# Substitutions in a minibinder against an HxlR-type domain

Our target is a bacterial HTH hxlR-type domain-containing protein.

Here is its sequence: MKVTNDICPVVSFTEMLGGRWKLIIINTLRNRGVVRFGQLASSIPNISRKVLTDQLKSLEGDNLISRKQYQQIPPKVEYSLTTKADGLCSVFKTIEDWIKKS

And here is the starting 94-residue minibinder: QIIIIIIINIEIFIKANEKGSEKSSKVITATKNTIISLIKKLLTGNDYSDEEIEYYTKFYSDYLDYLDDELAYNGEEKVKSSIEKLIELLLKLQ

Predicted starting complex, target first:
Amino acid sequence: MKVTNDICPVVSFTEMLGGRWKLIIINTLRNRGVVRFGQLASSIPNISRKVLTDQLKSLEGDNLISRKQYQQIPPKVEYSLTTKADGLCSVFKTIEDWIKKS
Amino acid sequence: QIIIIIIINIEIFIKANEKGSEKSSKVITATKNTIISLIKKLLTGNDYSDEEIEYYTKFYSDYLDYLDDELAYNGEEKVKSSIEKLIELLLKLQ
């Protein structure tokens, strides 16, 4: 397929999920399910809270994670993967298989 | 007297959140644990039952987790009323 007008899937993937943190965050949520911000921050070594927040806002904007705020007392905010992100589970499995063969 | 110490630690918790560094995460966790320990001490000193202590401990722990996220996500201005409500609820425990 000829790359014109930014339709290359690898470029799109890198723009959506590239960088040091986004795939790590998604994999953490894949393994933990539903978590709070502090749990997520504690699970990812060496990420600052500012960087984590920026990454979460980007992933939310791409509809890859859900940030749910419950109107209750005390209020509750939880993070989880969306159904759009479910397709990445097979991608992660393929990565795992490729790494094991290497 | 103990309530004043709790409020001071809530202010430390909020200010640590503003910095957003990895050191801030350690301070936030330590300060939360201190706040919860002090709340348990307040409740014990006011003859609350074990069931009530467990309830309020979870309640305030969850409230601080919410504030942690909201301070990081939306900043202090958006959470000011939630902080005021937290303090109001604490004052009712004594």
């Amino acid at each position: 397929m000829k790359v014109t007008n930014d339709i290359c899937p690898v470029v799109s993937f890198t723009e959506m999920l590239g960088g040091r943190w986004k795939l790590i965050i998604i994999n953490t949520l894949r393994n933990r399910g539903v978590v709070r911000f502090g749990q997520l921050a504690s699970s990812i070594p060496n990420i600052s809270r500012k960087v984590l927040t920026d990454q979460l806002k980007s992933l939310e904007g791409d509809n890859l994670i859900s940030r749910k705020q419950y109107q209750q007392i005390p209020p509750k905010v939880e993070y989880s993967l969306t159904t759009k992100a479910d397709g990445l589970c097979s991608v992660f499995k393929t990565i795992e298989d490729w790494i094991k063969k290497s | 007297q103990i309530i004043i110490i709790i409020i001071i630690n809530i202010e430390i918790f909020i200010k640590a959140n503003e910095k957003g560094s990895e050191k801030s995460s350690k301070v936030i966790t330590a300060t939360k644990n201190t706040i919860i320990s002090l709340i348990k001490k307040l409740l014990t000193g006011n003859d609350y039952s074990d069931e009530e202590i467990e309830y309020y401990t979870k309640f305030y722990s969850d409230y601080l987790d919410y504030l942690d996220d909201e301070l990081a996500y939306n900043g202090e201005e958006k959470v000011k009323s939630s902080i005021e409500k937290l303090i109001e609820l604490l004052l009712k425990l004594q």

Nothing here is measured at the bench: every structure and every outcome is a computed prediction.

## Step 1: G20D, Y63P and D69P

Applied to the starting design, our first template, G20D, Y63P and D69P are predicted to disfavor binding strongly. In the template, the binder's loop residue G20 makes backbone hydrogen bonds with target R49 and K50. On binder helix 3, Y63 rests against target P74 and P75, while D69 pairs with target R67 and hydrogen-bonds to target Y79.

The variant cannot be placed reliably. Prolines probably disrupt the helix, though we cannot separate the three substitutions. We keep the template.

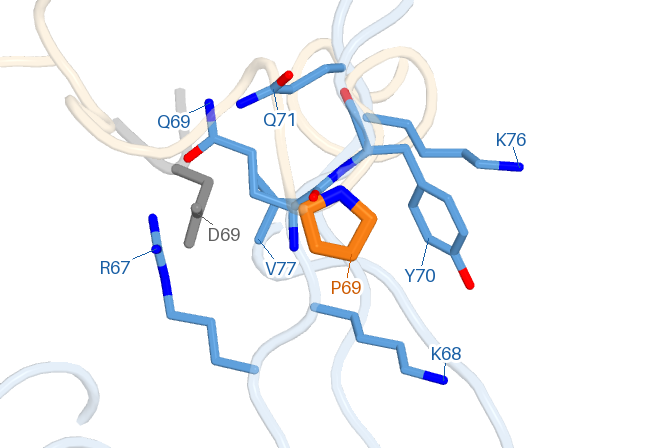
D69P, with the variant laid onto the template's pose, showing the old side chain in gray, the new one in orange and target residues including R67, Q69 and V77 in blue. The close-ups each come from a single predicted structure, whose polar contacts are dashed; the text goes by what most predictions agree on, which may be fewer bonds.

## Step 2: D68L

Let's talk about D68L. It is predicted to hurt binding. On binder helix 3, D68 forms a salt bridge with target R49. Leucine is roughly similar in shape but has no charge to offer an arginine. That is a plausible cause, although the variant's position is too uncertain to read new contacts. Aspartate stays.

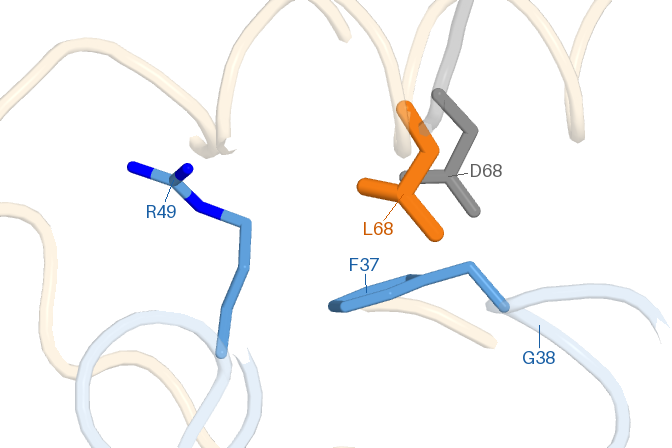
D68L beside target F37, G38 and R49.

## Step 3: D62A

In terms of predicted binding, D62A makes the binder inferior to the template. D62, also on binder helix 3, holds the target's loop residue R36 through a salt bridge and a backbone hydrogen bond. No dependable arrangement emerges with alanine, whose methyl group presumably gives up the charge pairing without reaching anything in exchange. We leave it behind.

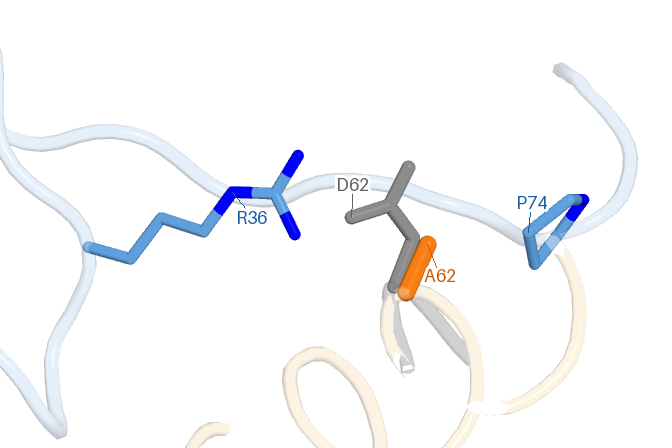
D62A with target R36 and P74.

## Step 4: F59M, D62A and D69N

The binder bearing F59M, D62A and D69N falls far short of the template in the prediction. Binder F59 normally lays its ring against target I73 and P74, and methionine is a more flexible substitute. The other substitutions remove the charges that pair with target R36 and R67.

The modelled complex is unreliable. The loss exceeds that of D62A alone, suggesting that F59M, D69N or both add harm. The template is unchanged.

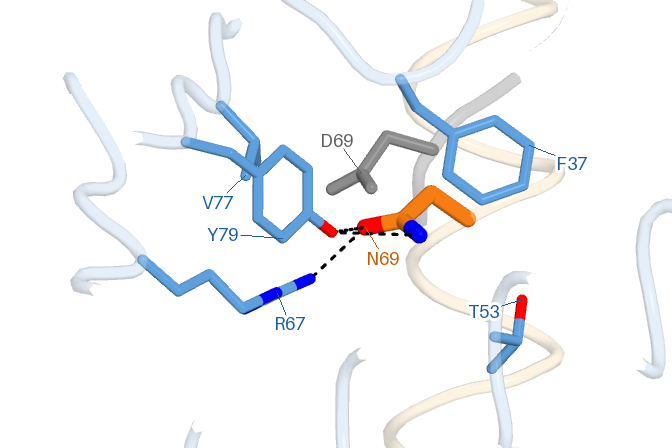
D69N among target F37, T53, R67, V77 and Y79.

## Step 5: Y73L

What is the effect of Y73L on target engagement? It is predicted to be reduced relative to the template. On binder helix 3, Y73 lies along target K57 and R67, makes a backbone hydrogen bond with that lysine, and hydrogen-bonds to target E60. Leucine has neither the flat ring nor the hydroxyl, which may be why the variant finds no convincing fit. We keep tyrosine.

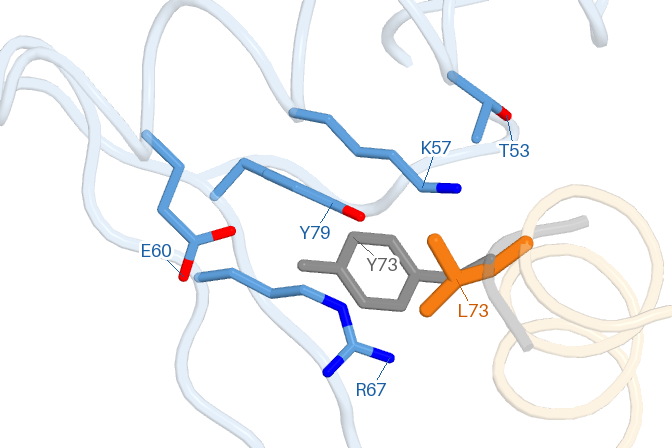
Y73L near target T53, K57, E60, R67 and Y79.

## Step 6: E22D, D62I and E70R

Applied to the template, E22D, D62I and E70R are together about neutral for predicted binding. On binder helix 2, E22 only grazes target N46 and S48, and the shorter aspartate makes no lasting contact. Binder I62 gives up target R36 but settles against target P74 and K76. Binder R70 replaces a salt bridge to target R67 with a nearby positive charge.

Perhaps the new packing offsets the poorer electrostatics, with isoleucine reaching surface that alanine cannot. None of the three is carried forward.

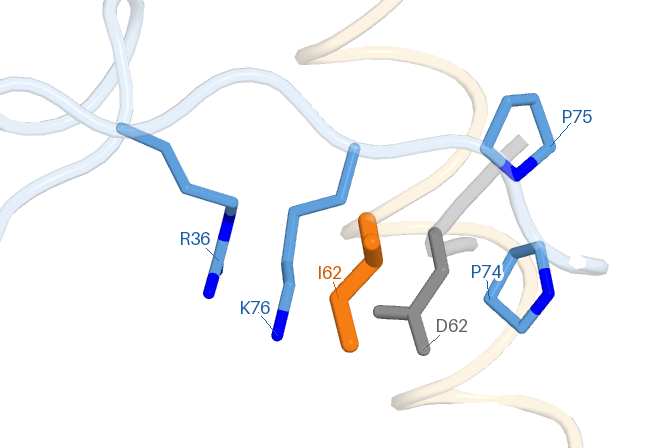
D62I with target R36, P74, P75 and K76.

## Step 7: S21Q, D69Y and A72Y

Now consider S21Q, D69Y and A72Y. Together they hurt predicted binding badly. The binder's loop residue S21 just brushes target S48 and R49, but binder D69 sits against target F37, V77 and Y79, and binder A72 also meets that phenylalanine. Two tyrosines may overcrowd this patch, and the salt bridge from position 69 to target R67 is no longer possible. Without a trustworthy placement, that remains an inference. The template stands.

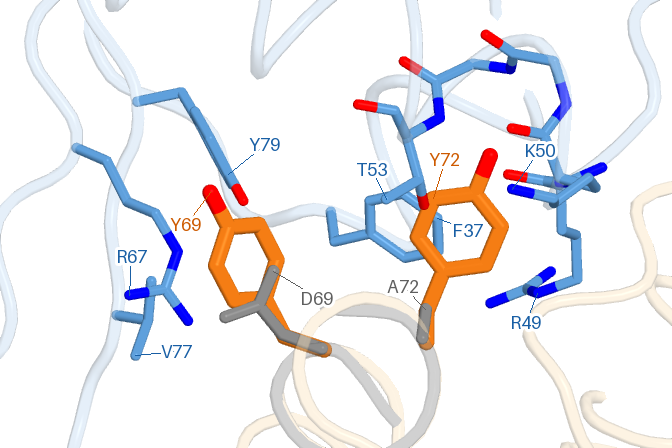
D69Y and A72Y, with the variant laid onto the template's pose, near target residues including F37, T53, R67 and Y79.

## Step 8: N74K

As for binding the target, N74K is expected to leave the binder on par with the template. N74, on binder helix 3, has only a glancing contact with target R67, and lysine finds no steady partner. There seems to be little to gain or lose at this edge, so we retain asparagine.

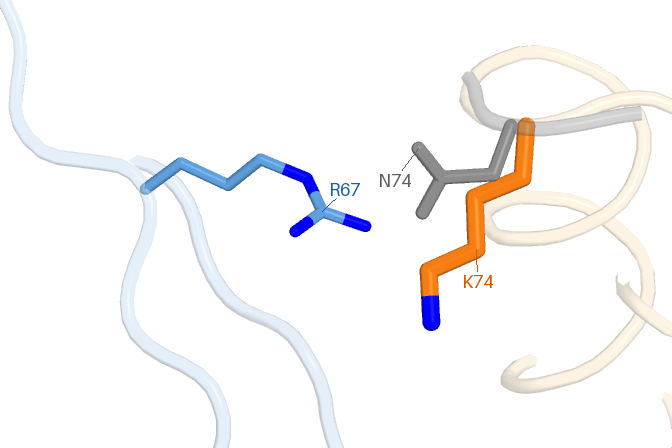
N74K and target R67.

## Step 9: G20E

The binder bearing G20E is predicted to perform much like the template. Glycine's backbone hydrogen bonds with target R49 and K50 give way to glutamate resting against that lysine. Elsewhere, binder D62 loses its backbone hydrogen bond with target R36. The new contact may compensate, and the loop apparently does not require glycine. With no clear gain, we keep the template.

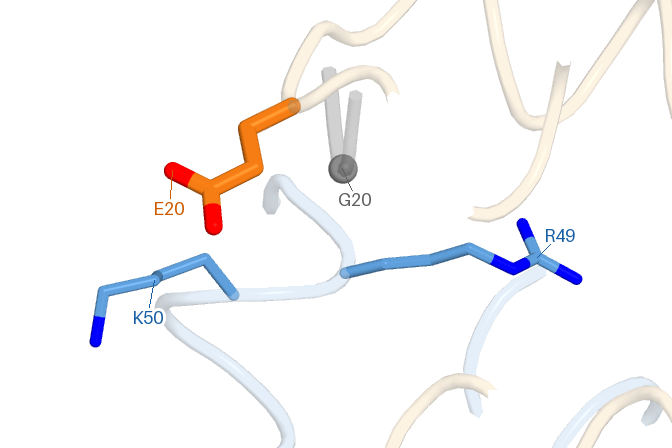
G20E next to target R49 and K50.

## Step 10: I28D, D68V and Y73E

With I28D, D68V and Y73E, computed target engagement is greatly reduced. In the template, I28 on binder helix 2 leans on target R49, the same arginine that binder D68 pairs with. Valine cannot make that salt bridge, and glutamate at binder position 73 removes the ring and could repel target E60.

The variant's binding geometry is unresolved, and we cannot apportion the blame. All three are dropped.

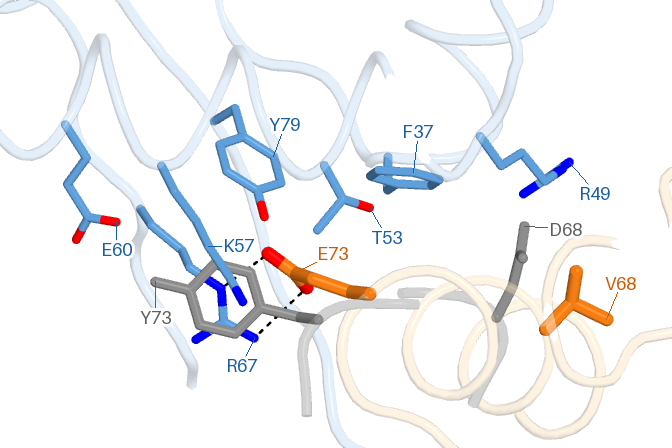
Y73E and D68V with target residues including R49, K57, E60 and R67.

## Step 11: Y63G, Y66K and D68L

Introduced into the template, Y63G, Y66K and D68L strongly disfavor modelled binding. Between them, binder Y63 and Y66 cover target P74, P75 and V77, and aromatic rings generally stack well on proline. Glycine removes one ring and may loosen the helix, while lysine swaps the other for a charge. D68L is already unfavorable alone. No reliable complex results, and we keep the template.

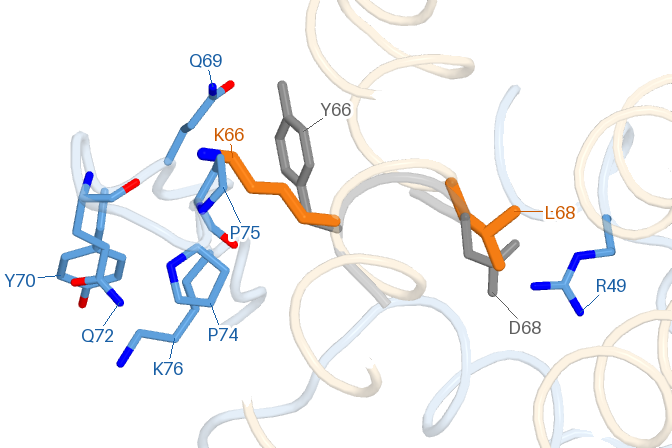
Y66K and D68L, with the variant laid onto the template's pose, near target residues including R49, P74, P75 and K76.

## Step 12: F59I

Let's turn to F59I. It is predicted to weaken binding. Binder F59 covers I73 and P74 in a target loop. Isoleucine is hydrophobic too, but it is shorter, branched near the backbone and less comfortable in a helix. The variant's placement is uncertain, so we can only infer that shape and reach matter here. Phenylalanine stays.

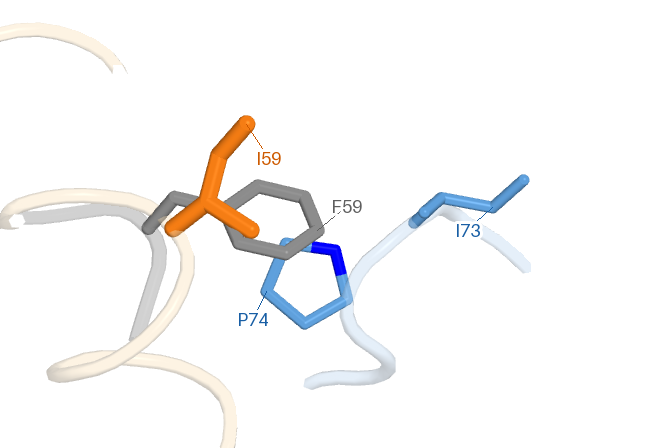
F59I beside target I73 and P74.

## Step 13: T29D

In terms of predicted binding, T29D makes the binder superior to the template. T29, on binder helix 2, has no steady contact with the target, whereas aspartate forms a salt bridge with target R49. Binder K32 now also lies near that arginine, a like-charge pairing, but the attraction apparently outweighs it. An idle position has gained a partner, and this variant becomes the template.

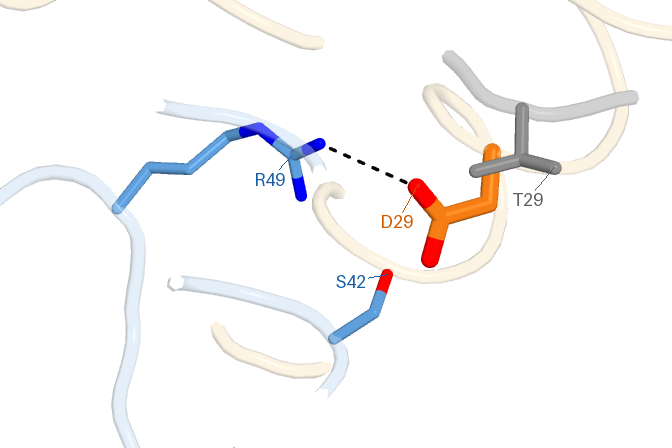
T29D with target S42 and R49.

## Step 14: Y66V

The binder bearing Y66V is predicted to underperform the new template. Tyrosine at this helix 3 position contacts target P75 and V77. Valine still meets target P75, but touches K76 in place of V77. The smaller side chain probably covers this nonpolar patch less well. We keep Y66.

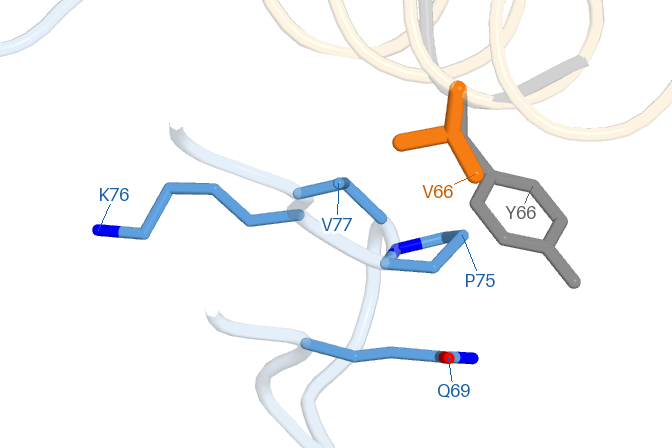
Y66V near target Q69, P75, K76 and V77.

## Step 15: S25D

And the effect of S25D on target engagement? It is predicted to improve. In the current template, S25 on binder helix 2 only skims target S48 and R49. Aspartate lies against that arginine, forms a salt bridge with it and hydrogen-bonds to its backbone, so it seems to suit both the charge and the local geometry.

Binder helix 3 adjusts too: D65 gains a hydrogen bond to the backbone of target G38, D68 presses against target R49, and A72 shifts from target F37 to T53. S25D joins T29D in the template.

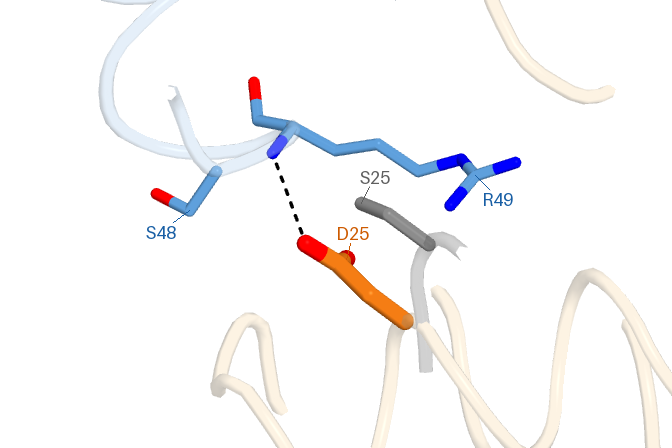
S25D beside target S48 and R49.

## Step 16: E22F, Y63W and A72M

Applied to that template, E22F, Y63W and A72M are predicted to favor binding. Binder E22 has no stable contact here, while phenylalanine lies across target N46, I47 and S48. Binder W63 keeps tyrosine's contacts with target P74 and P75 and extends to I73. Binder M72 keeps alanine's contact with target T53 and reaches R49 and K50.

Meanwhile, binder D65 loses a salt bridge with target R36, and binder D69 loses contact with target V77. Broader packing plausibly outweighs those losses, but no single substitution can take the credit. We carry all three forward.

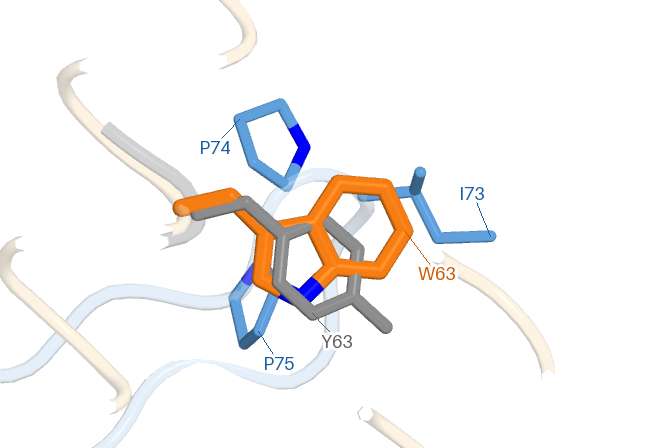
Y63W with target I73, P74 and P75.

## What this target wants from a binder

The best design carries E22F, S25D, T29D, Y63W and A72M, and is predicted to bind far better than the starting design.

Here is its sequence: QIIIIIIINIEIFIKANEKGSFKSDKVIDATKNTIISLIKKLLTGNDYSDEEIEYYTKFYSDWLDYLDDELMYNGEEKVKSSIEKLIELLLKLQ

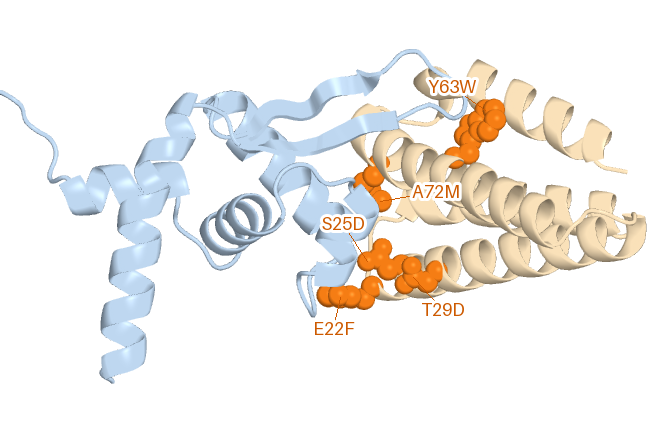
The whole final complex, with the target in pale blue, the binder in pale orange and the side chains that differ from the start as orange spheres.

First, the predictions favor negative charge around target R49. Aspartates at binder positions 25 and 29 each help as single substitutions, and replacing D68 with leucine hurts. Binder D62 and D69 supply further salt bridges, to target R36 and R67, although D69 is only ever changed alongside other residues.

Second, they favor aromatic side chains at binder positions 59, 63 and 66, over the target's stretch from I73 to V77, and tyrosine at binder position 73, against target K57 and E60. Larger hydrophobic residues at binder positions 22, 63 and 72 help as a group.

The predictions argue against trading the rings at binder positions 59, 66 and 73 for smaller aliphatic side chains, or trimming D62 to alanine. Combinations that put proline or glycine into helix 3, or tyrosines at both 69 and 72, also fare very poorly. Binder positions 20 and 74 show some tolerance, but the favored binder keeps its acids facing the target's arginines and its rings on the target's prolines.